# Side-chain swaps in a nanobody against a 2Fe-2S domain protein

The target is a 2Fe-2S iron-sulfur cluster binding domain-containing protein from a Deltaproteobacteria bacterium.

Target sequence: MPEVNPDAEFKVHLINEQEGIDLVITTFVGEPVLDAADRQGLALPYSCRNGGCTICAGKLLSGEAEMGDQYVLEPEQIAAGFRLLCCAWVTSDATIITHQNDAVS

Starting nanobody, numbered sequentially: QVQLQESGGGSVQAGGSLKLSCAASGRTISNYNMGWFRQAPGQDREFVATIYFFGGTSYADSVKGRFTISRDNAKNTGYLQMNSLKPEDTAVYYCAAGRFGRLRDEDEMDYWGQGTQVTVSS

Here is the predicted structure of the unmutated complex.
Amino acid sequence: MPEVNPDAEFKVHLINEQEGIDLVITTFVGEPVLDAADRQGLALPYSCRNGGCTICAGKLLSGEAEMGDQYVLEPEQIAAGFRLLCCAWVTSDATIITHQNDAVS
Amino acid sequence: QVQLQESGGGSVQAGGSLKLSCAASGRTISNYNMGWFRQAPGQDREFVATIYFFGGTSYADSVKGRFTISRDNAKNTGYLQMNSLKPEDTAVYYCAAGRFGRLRDEDEMDYWGQGTQVTVSS
């Protein structure tokens, strides 16, 4: 089992020029980006919240992230940086473009 | 509502082993992190171990290498295998479950069990 630092927090820079988003949030270990944004006052798009749609899609520009179960992103899209923010959590400081539903498909 | 119930406590000689269980009921908690805390008489409750929903683990320095936390989501149950027990491990052990936060901090936990006594004699 990988060892986790339970006191870790990560800084996530969320950007989207068209939506007027350029801010930094913090995430706890294992906390989905969508949830962290919500508790810090930023409403990001979502629908299913269970990995079954791309409404919450973002694109990871830098840093590392993991995802829980999801059923709609293909390996090529994940390799390009796409993540479902409702079930993705960062494992490092990161930069993410929000509102990527149209870009992913 | 979630109820947590510990079992498996008891008395053992130093060097012995015990396995604690924490059964959750009321709903499935597979998306919760599960943890163990302990409290000796006259002491504050202290962190022992946590297992995250994604499988990652963290241990207090005092138990690393001796204790192993695990979970079985199909049974909605967490476990703490305690090996090489020492008299200073004597305490009431509490199971806890929490969503997110600094999970060494007991204030971050949403649900608590009633506790099970572990006594290690020399």

All structures and effects on binding are computed predictions, not measurements.

Variant 1. G56A+G101P replaces two binder glycines: Gly56 in CDR2 grazes target Met1, Pro2 and Val4, and Gly101 in CDR3 grazes target Pro6 and Phe28. Put simply, the pair is predicted to make the binder stick less tightly than the starting design, which remains the reference. No reliable pose emerges. Both swaps restrict backbone freedom, which may matter in this sequence, but their effects cannot be separated.

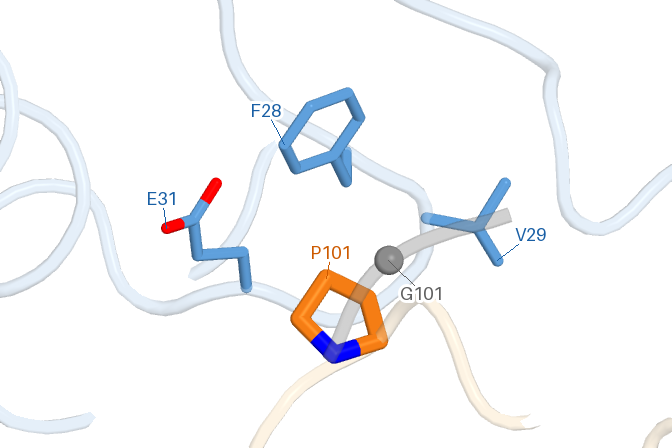
G101P near target Phe28, Val29 and Glu31, with the old residue gray, the new one orange and the target's residues blue. In every panel, a dashed line is a polar contact in that particular model; the text counts only contacts that most of the models share.

Variant 2. R104K+D107Y alters CDR3, where Arg104 rests on target Pro6 and Asp107 makes no lasting contact. The swaps improve predicted affinity, and this variant becomes the reference. Lys104 still rests on Pro6, and Tyr107 has no stable partner, so the contacts do not explain the gain. Removing a negative charge may help against this acidic target.

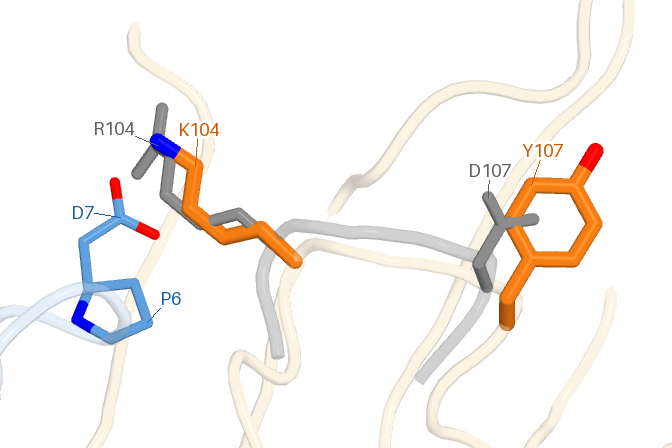
R104K+D107Y with target Pro6 and Asp7.

Variant 3. G56A+G101P is now made on the new reference, where Gly56 brushes target Pro2 and Val4, and Gly101 brushes Pro6 and Phe28. This binder is predicted to hold the target much more loosely, and the pair is dropped. Its placement is again uncertain. The swaps at 104 and 107 evidently do not make this combination workable.

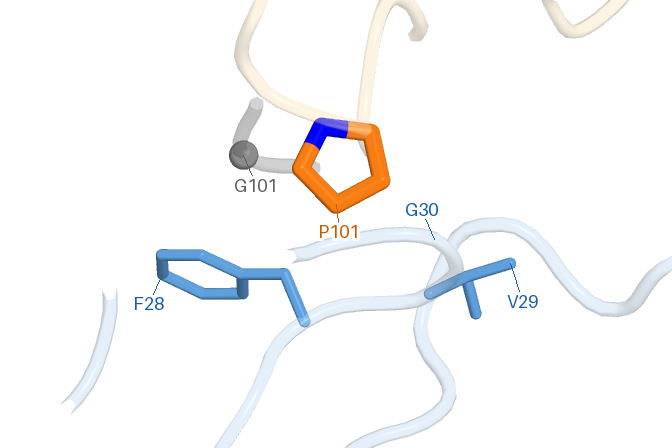
G101P laid onto the earlier design's pose, with target Phe28, Val29 and Gly30.

Variant 4. G101P+R102V+L103V rewrites three consecutive CDR3 residues. Gly101 lightly touches target Pro6 and Phe28, Arg102 forms a salt bridge with Glu9 and lies against Phe28, and Leu103 grazes Pro6. Following these swaps, the target is expected to be bound far worse than by the reference, which stands. No dependable complex is modelled. Valine cannot keep the salt bridge, and this version of the binder may have nothing to compensate.

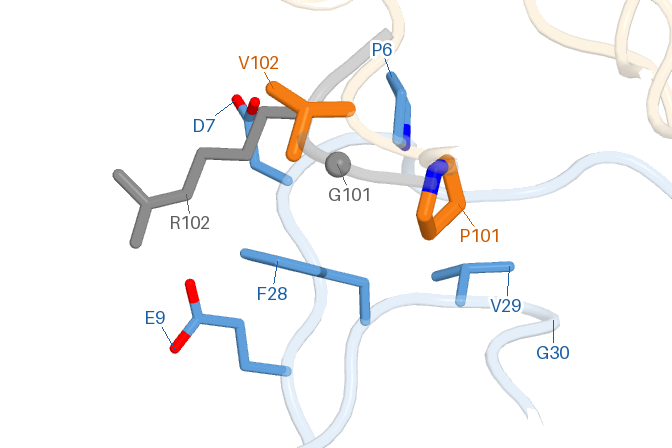
R102V and G101P laid onto the earlier pose, with target Pro6, Asp7, Glu9, Phe28, Val29 and Gly30.

Variant 5. S58K+K104T changes Ser58 in CDR2 and Lys104 in CDR3, both of which lie against target Pro6. In short, the binder is predicted to stick far less tightly, and neither swap is kept. The pose is unresolved. Lysine may be too long for position 58, while threonine at 104 gives up both reach and positive charge.

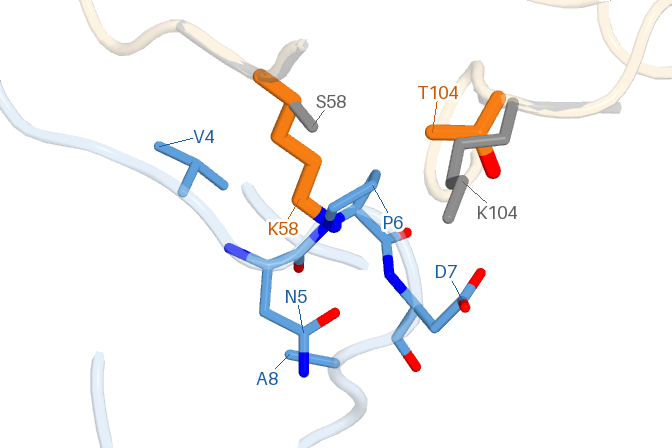
S58K+K104T laid onto the earlier pose, with target Val4, Asn5, Pro6, Asp7 and Ala8.

Variant 6. G56A+S58A+E108Y spans CDR2 and CDR3. Gly56 skims target Pro2 and Val4, Ser58 sits on Pro6, and Glu108 has no regular partner. The combination raises predicted affinity and becomes the reference. Ala56 now packs against Pro2 and Val4, Ala58 keeps Pro6, and Tyr108 reaches Phe28. Elsewhere, binder Tyr52 gains Pro6, while Phe54 loses Val4 and Val29, and Phe100 loses Asp35. Small nonpolar side chains plausibly suit the target's proline and valine, and another negative charge is gone, but no single swap can be credited. Ala56, present in two earlier setbacks, is tolerated in this company.

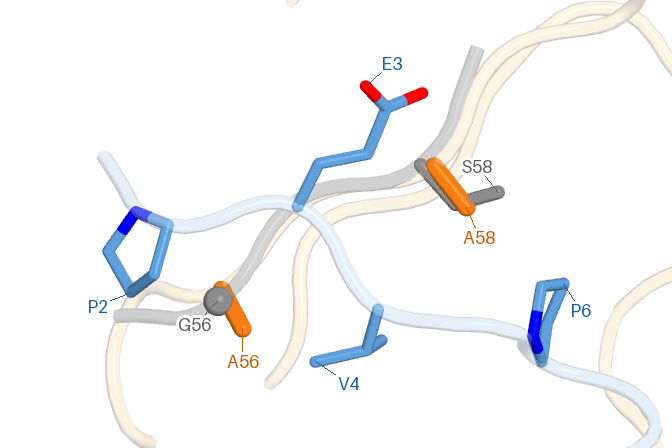
S58A and G56A with target Pro2, Glu3, Val4 and Pro6.

Variant 7. Y52R+G101Y+R102K also involves both loops. Tyr52 covers target Val4, Pro6 and Val29, and Gly101 grazes Pro6 and Phe28. Arg102 lies along Asp7 and Phe28 and pairs with Glu9. With these swaps the modelled binding is much looser, so the reference is unchanged. No trustworthy pose is found. Arginine puts a charge against a nonpolar patch, and tyrosine may crowd position 101.

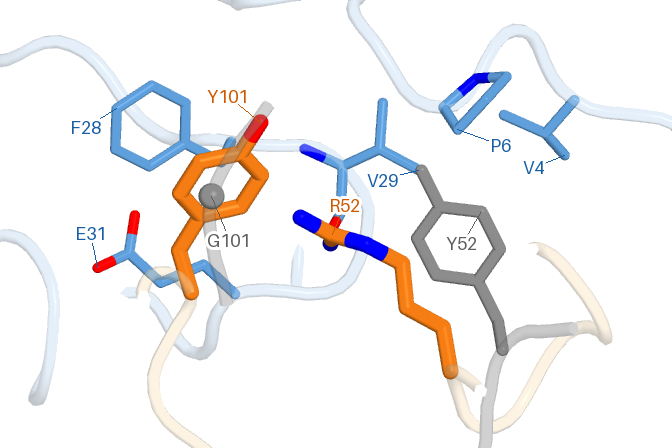
Y52R and G101Y with target Val4, Pro6, Phe28, Val29 and Glu31.

Variant 8. G101P+R102V+L103V is made again, this time alongside Ala56, Ala58 and Tyr108. Gly101 and Arg102 have the contacts just described, and the Leu103 backbone hydrogen-bonds to that of target Pro6. After these swaps, the target is predicted to be bound better than by the reference, and all three are carried forward. Pro101 packs against Phe28 and Glu31, Val102 against Phe28, and Val103 only brushes Pro6. The Glu9 salt bridge and the backbone bond disappear, as do contacts from binder Tyr52 to Pro6 and from Phe53 and Phe100 to Gly30. In exchange, binder Lys104 forms a salt bridge with Asp7, Tyr59 meets Glu3, and Phe100 gains Phe28. A nonpolar cluster around Phe28 and the new charge pair probably outweigh the losses. The same swaps fared far worse in variant 4, so their value depends on the rest of the binder.

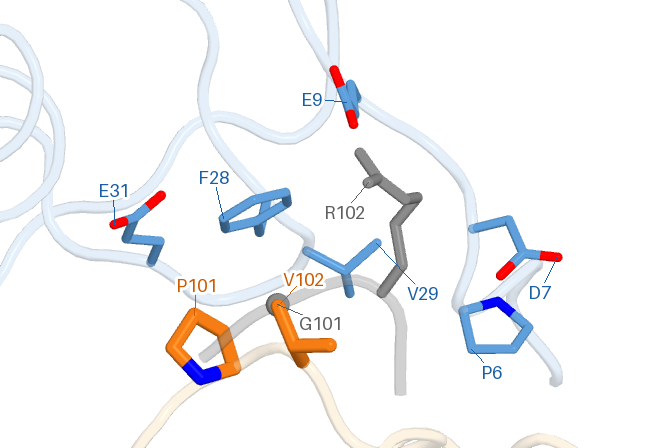
R102V and G101P with target Pro6, Asp7, Glu9, Phe28, Val29 and Glu31.

Variant 9. Y59Q+P101M+V102T replaces CDR2 Tyr59, which leans on target Glu3, and two CDR3 residues: Pro101, on Phe28 and Glu31, and Val102, on Phe28. In plain terms, the binder is expected to stick much less tightly, and the swaps are discarded. Its position is poorly defined. Methionine lacks proline's rigidity and threonine brings a hydroxyl to the cluster, either of which could loosen the fit around Phe28.

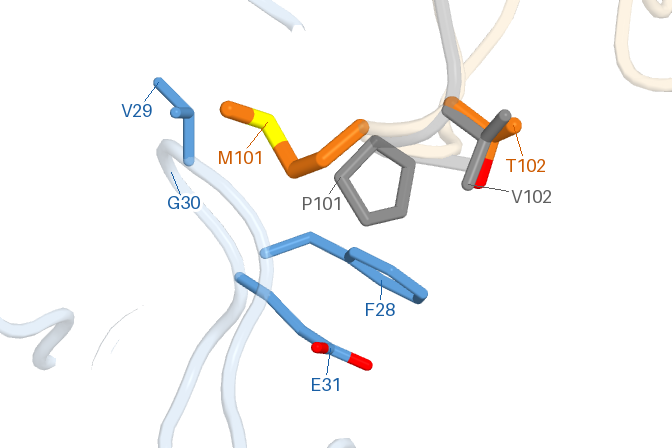
P101M and V102T laid onto the earlier pose, with target Phe28, Val29, Gly30 and Glu31.

Variant 10. Y52K+F54P+Y59H changes three CDR2 aromatics. Tyr52 contacts target Val4 and Val29, Phe54 contacts Gly30 and Trp89, and Tyr59 contacts Glu3. Predicted affinity falls sharply, and the reference holds. No credible pose results. Lysine, like arginine earlier, is probably a poor partner for two valines, and proline may distort the loop while removing the ring beside Trp89.

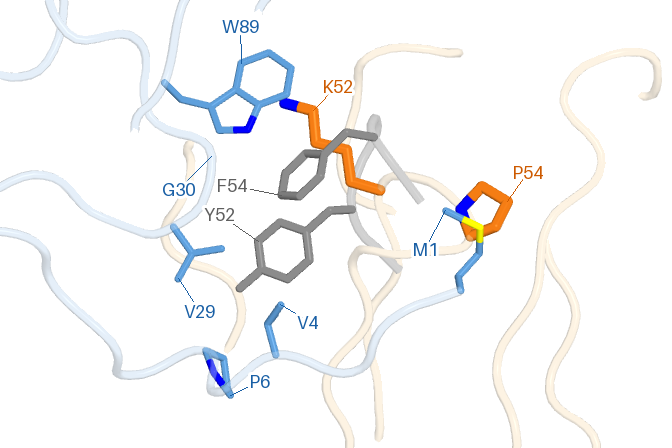
Y52K and F54P laid onto the earlier pose, with target Met1, Val4, Pro6, Val29, Gly30 and Trp89.

Variant 11. A56L+F100K+V103L alters Ala56, which sits on target Val4; CDR3 Phe100, which lies against Phe28 and Arg39; and Val103, which skims Pro6. This binder is predicted to grip the target far more loosely and is set aside. The complex remains uncertain. Leucine may overfill position 56, and lysine at 100 trades aromatic packing for a like charge near Arg39. Leu103, present in earlier references, is a less obvious cause.

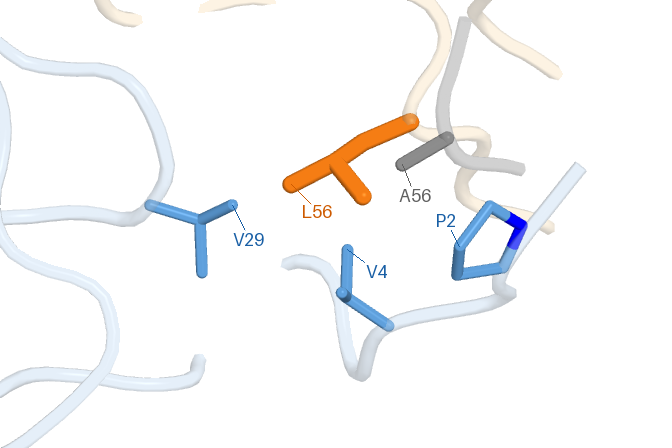
A56L with target Pro2, Val4 and Val29.

Variant 12. Y52F+F53M+F54Y modifies three adjacent CDR2 rings: Tyr52 on target Val4 and Val29, Phe53 on Trp89, and Phe54 on Gly30 and Trp89. Following these swaps, the target is expected to be bound far worse than by the reference, so none is retained. No firm pose is obtained. The changes are chemically modest, which suggests that this patch needs particular shapes and hydroxyl positions as well as hydrophobicity.

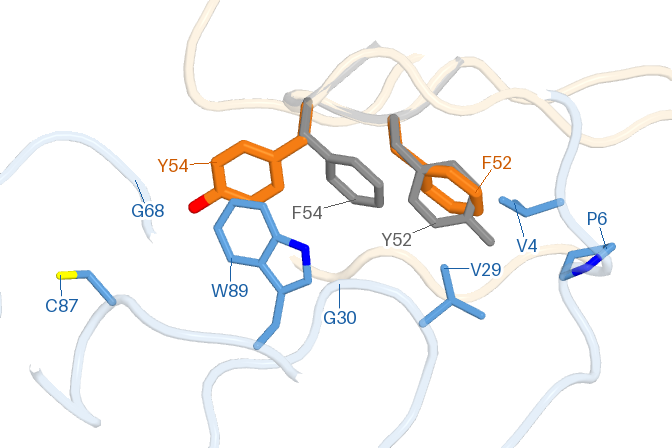
Y52F and F54Y laid onto the earlier pose, with target Val4, Pro6, Val29, Gly30, Gly68, Cys87 and Trp89.

Variant 13. F54Y+T57S changes Phe54, which meets target Gly30 and Trp89, and CDR2 Thr57, whose backbone hydrogen-bonds to the backbone at Pro2 and Val4. Put simply, the pair is predicted to make the binder stick far less tightly and is not adopted. Placement is unreliable. The added hydroxyl at 54 may fit poorly. Serine could make the same backbone bonds, but it favors an extended strand less than threonine does.

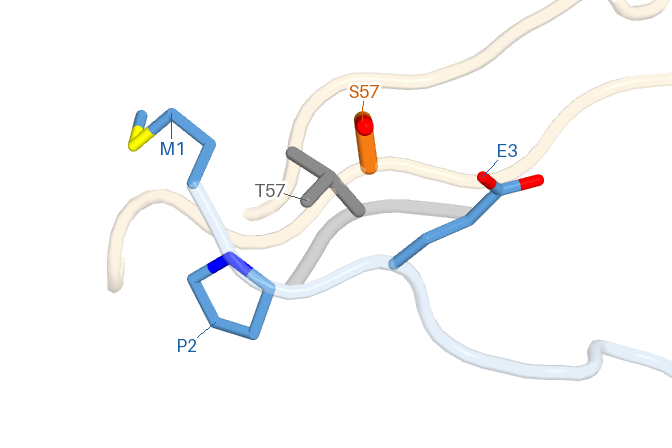
T57S with target Met1, Pro2 and Glu3.

Variant 14. F54V+A56E replaces Phe54, on target Gly30 and Trp89, and Ala56, on Val4. The pair greatly weakens computed affinity, leaving the reference in place. No convincing pose appears. Valine may be too short to reach Trp89, and glutamate brings bulk and negative charge to a nonpolar contact on an acidic target.

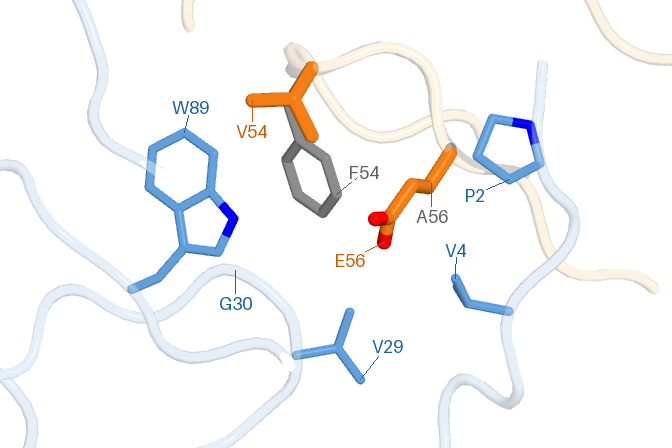
F54V+A56E laid onto the earlier pose, with target Pro2, Val4, Val29, Gly30 and Trp89.

Variant 15. Y52T+F53P+A58G shrinks Tyr52, on target Val4 and Val29; Phe53, on Trp89; and Ala58, on Pro6. The resulting binder is predicted to bind much more loosely and is not kept. Its orientation is undetermined. Each swap removes packing surface, and proline and glycine may also disturb the shape of CDR2.

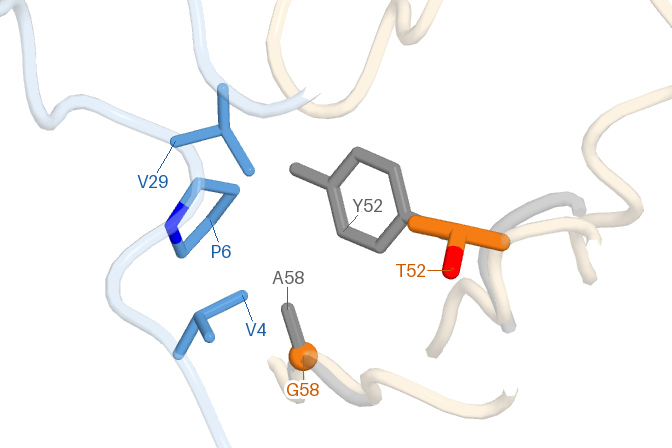
Y52T and A58G laid onto the earlier pose, with target Val4, Pro6 and Val29.

Variant 16. F54N+T57V+K104L changes Phe54, against target Gly30 and Trp89; Thr57, backbone-bonded to Pro2 and Val4; and Lys104, which lies along Pro6 and Asp7 and forms a salt bridge with the latter. With these swaps, the target is expected to be bound far worse than by the reference, which is retained. The pose cannot be established. Losing the ring at 54 and the charge at 104 are plausible causes, while the effect of valine at 57 is unclear.

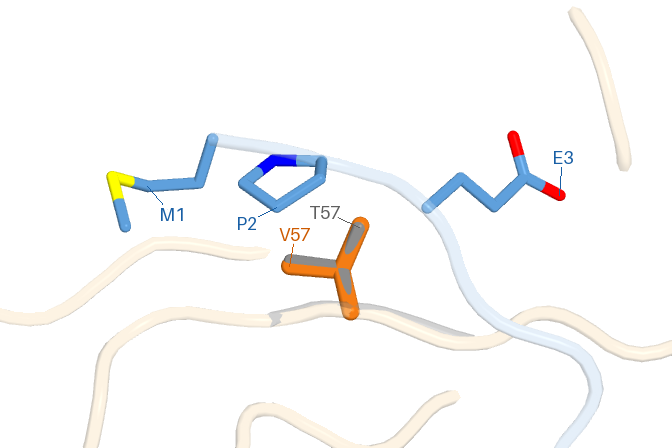
T57V with target Met1, Pro2 and Glu3.

The best design is variant 8, which carries G56A+S58A+G101P+R102V+L103V+R104K+D107Y+E108Y. It is predicted to bind far better than the start, and its interface is modelled with confidence.

Final sequence: QVQLQESGGGSVQAGGSLKLSCAASGRTISNYNMGWFRQAPGQDREFVATIYFFGATAYADSVKGRFTISRDNAKNTGYLQMNSLKPEDTAVYYCAAGRFPVVKDEYYMDYWGQGTQVTVSS

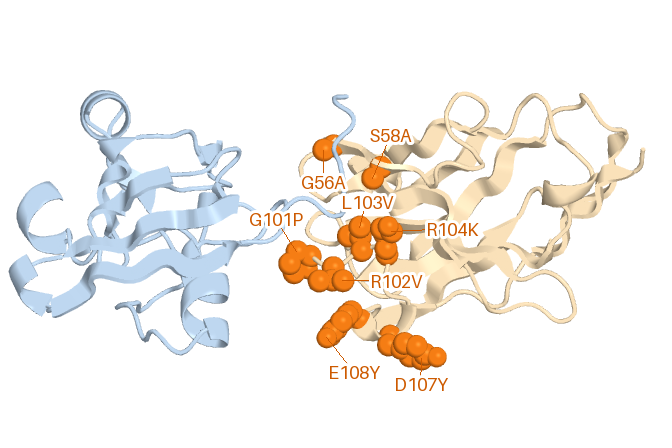
The final complex, with the target pale blue, the binder pale orange and side chains that differ from the start as orange spheres.

The predictions favor a largely nonpolar grip on the target's loops, supported by backbone pairing and two salt bridges. In CDR2, they favor aromatics: Tyr52 over target Val4 and Val29, and Phe53 and Phe54 against the strand residue Trp89. Small side chains suit 56 and 58, where alanines meet target Val4 and Pro6. Between them, Thr57 pairs with the target backbone at Pro2 and Val4, and the adjacent Tyr59 rests on Glu3.

In CDR3, the favored arrangement gathers Phe100, Pro101 and Val102 around target Phe28, with Phe100 also reaching the helix residue Arg39. Pro101 and Val102 appear only with a gain when Val103, Ala56, Ala58 and Tyr108 accompany them. Positive side chains suit the acidic residues nearby: binder Lys104 pairs with target Asp7, and framework Lys64 with Glu3.

The predictions disfavor variants that replace the rings at 52 to 54, even conservatively, or alter Thr57. They also disfavor long side chains at 56 or 58, a charge at 52 or 100, and neutral residues at 104. Every variant combines several swaps, so these preferences for individual positions remain inferences.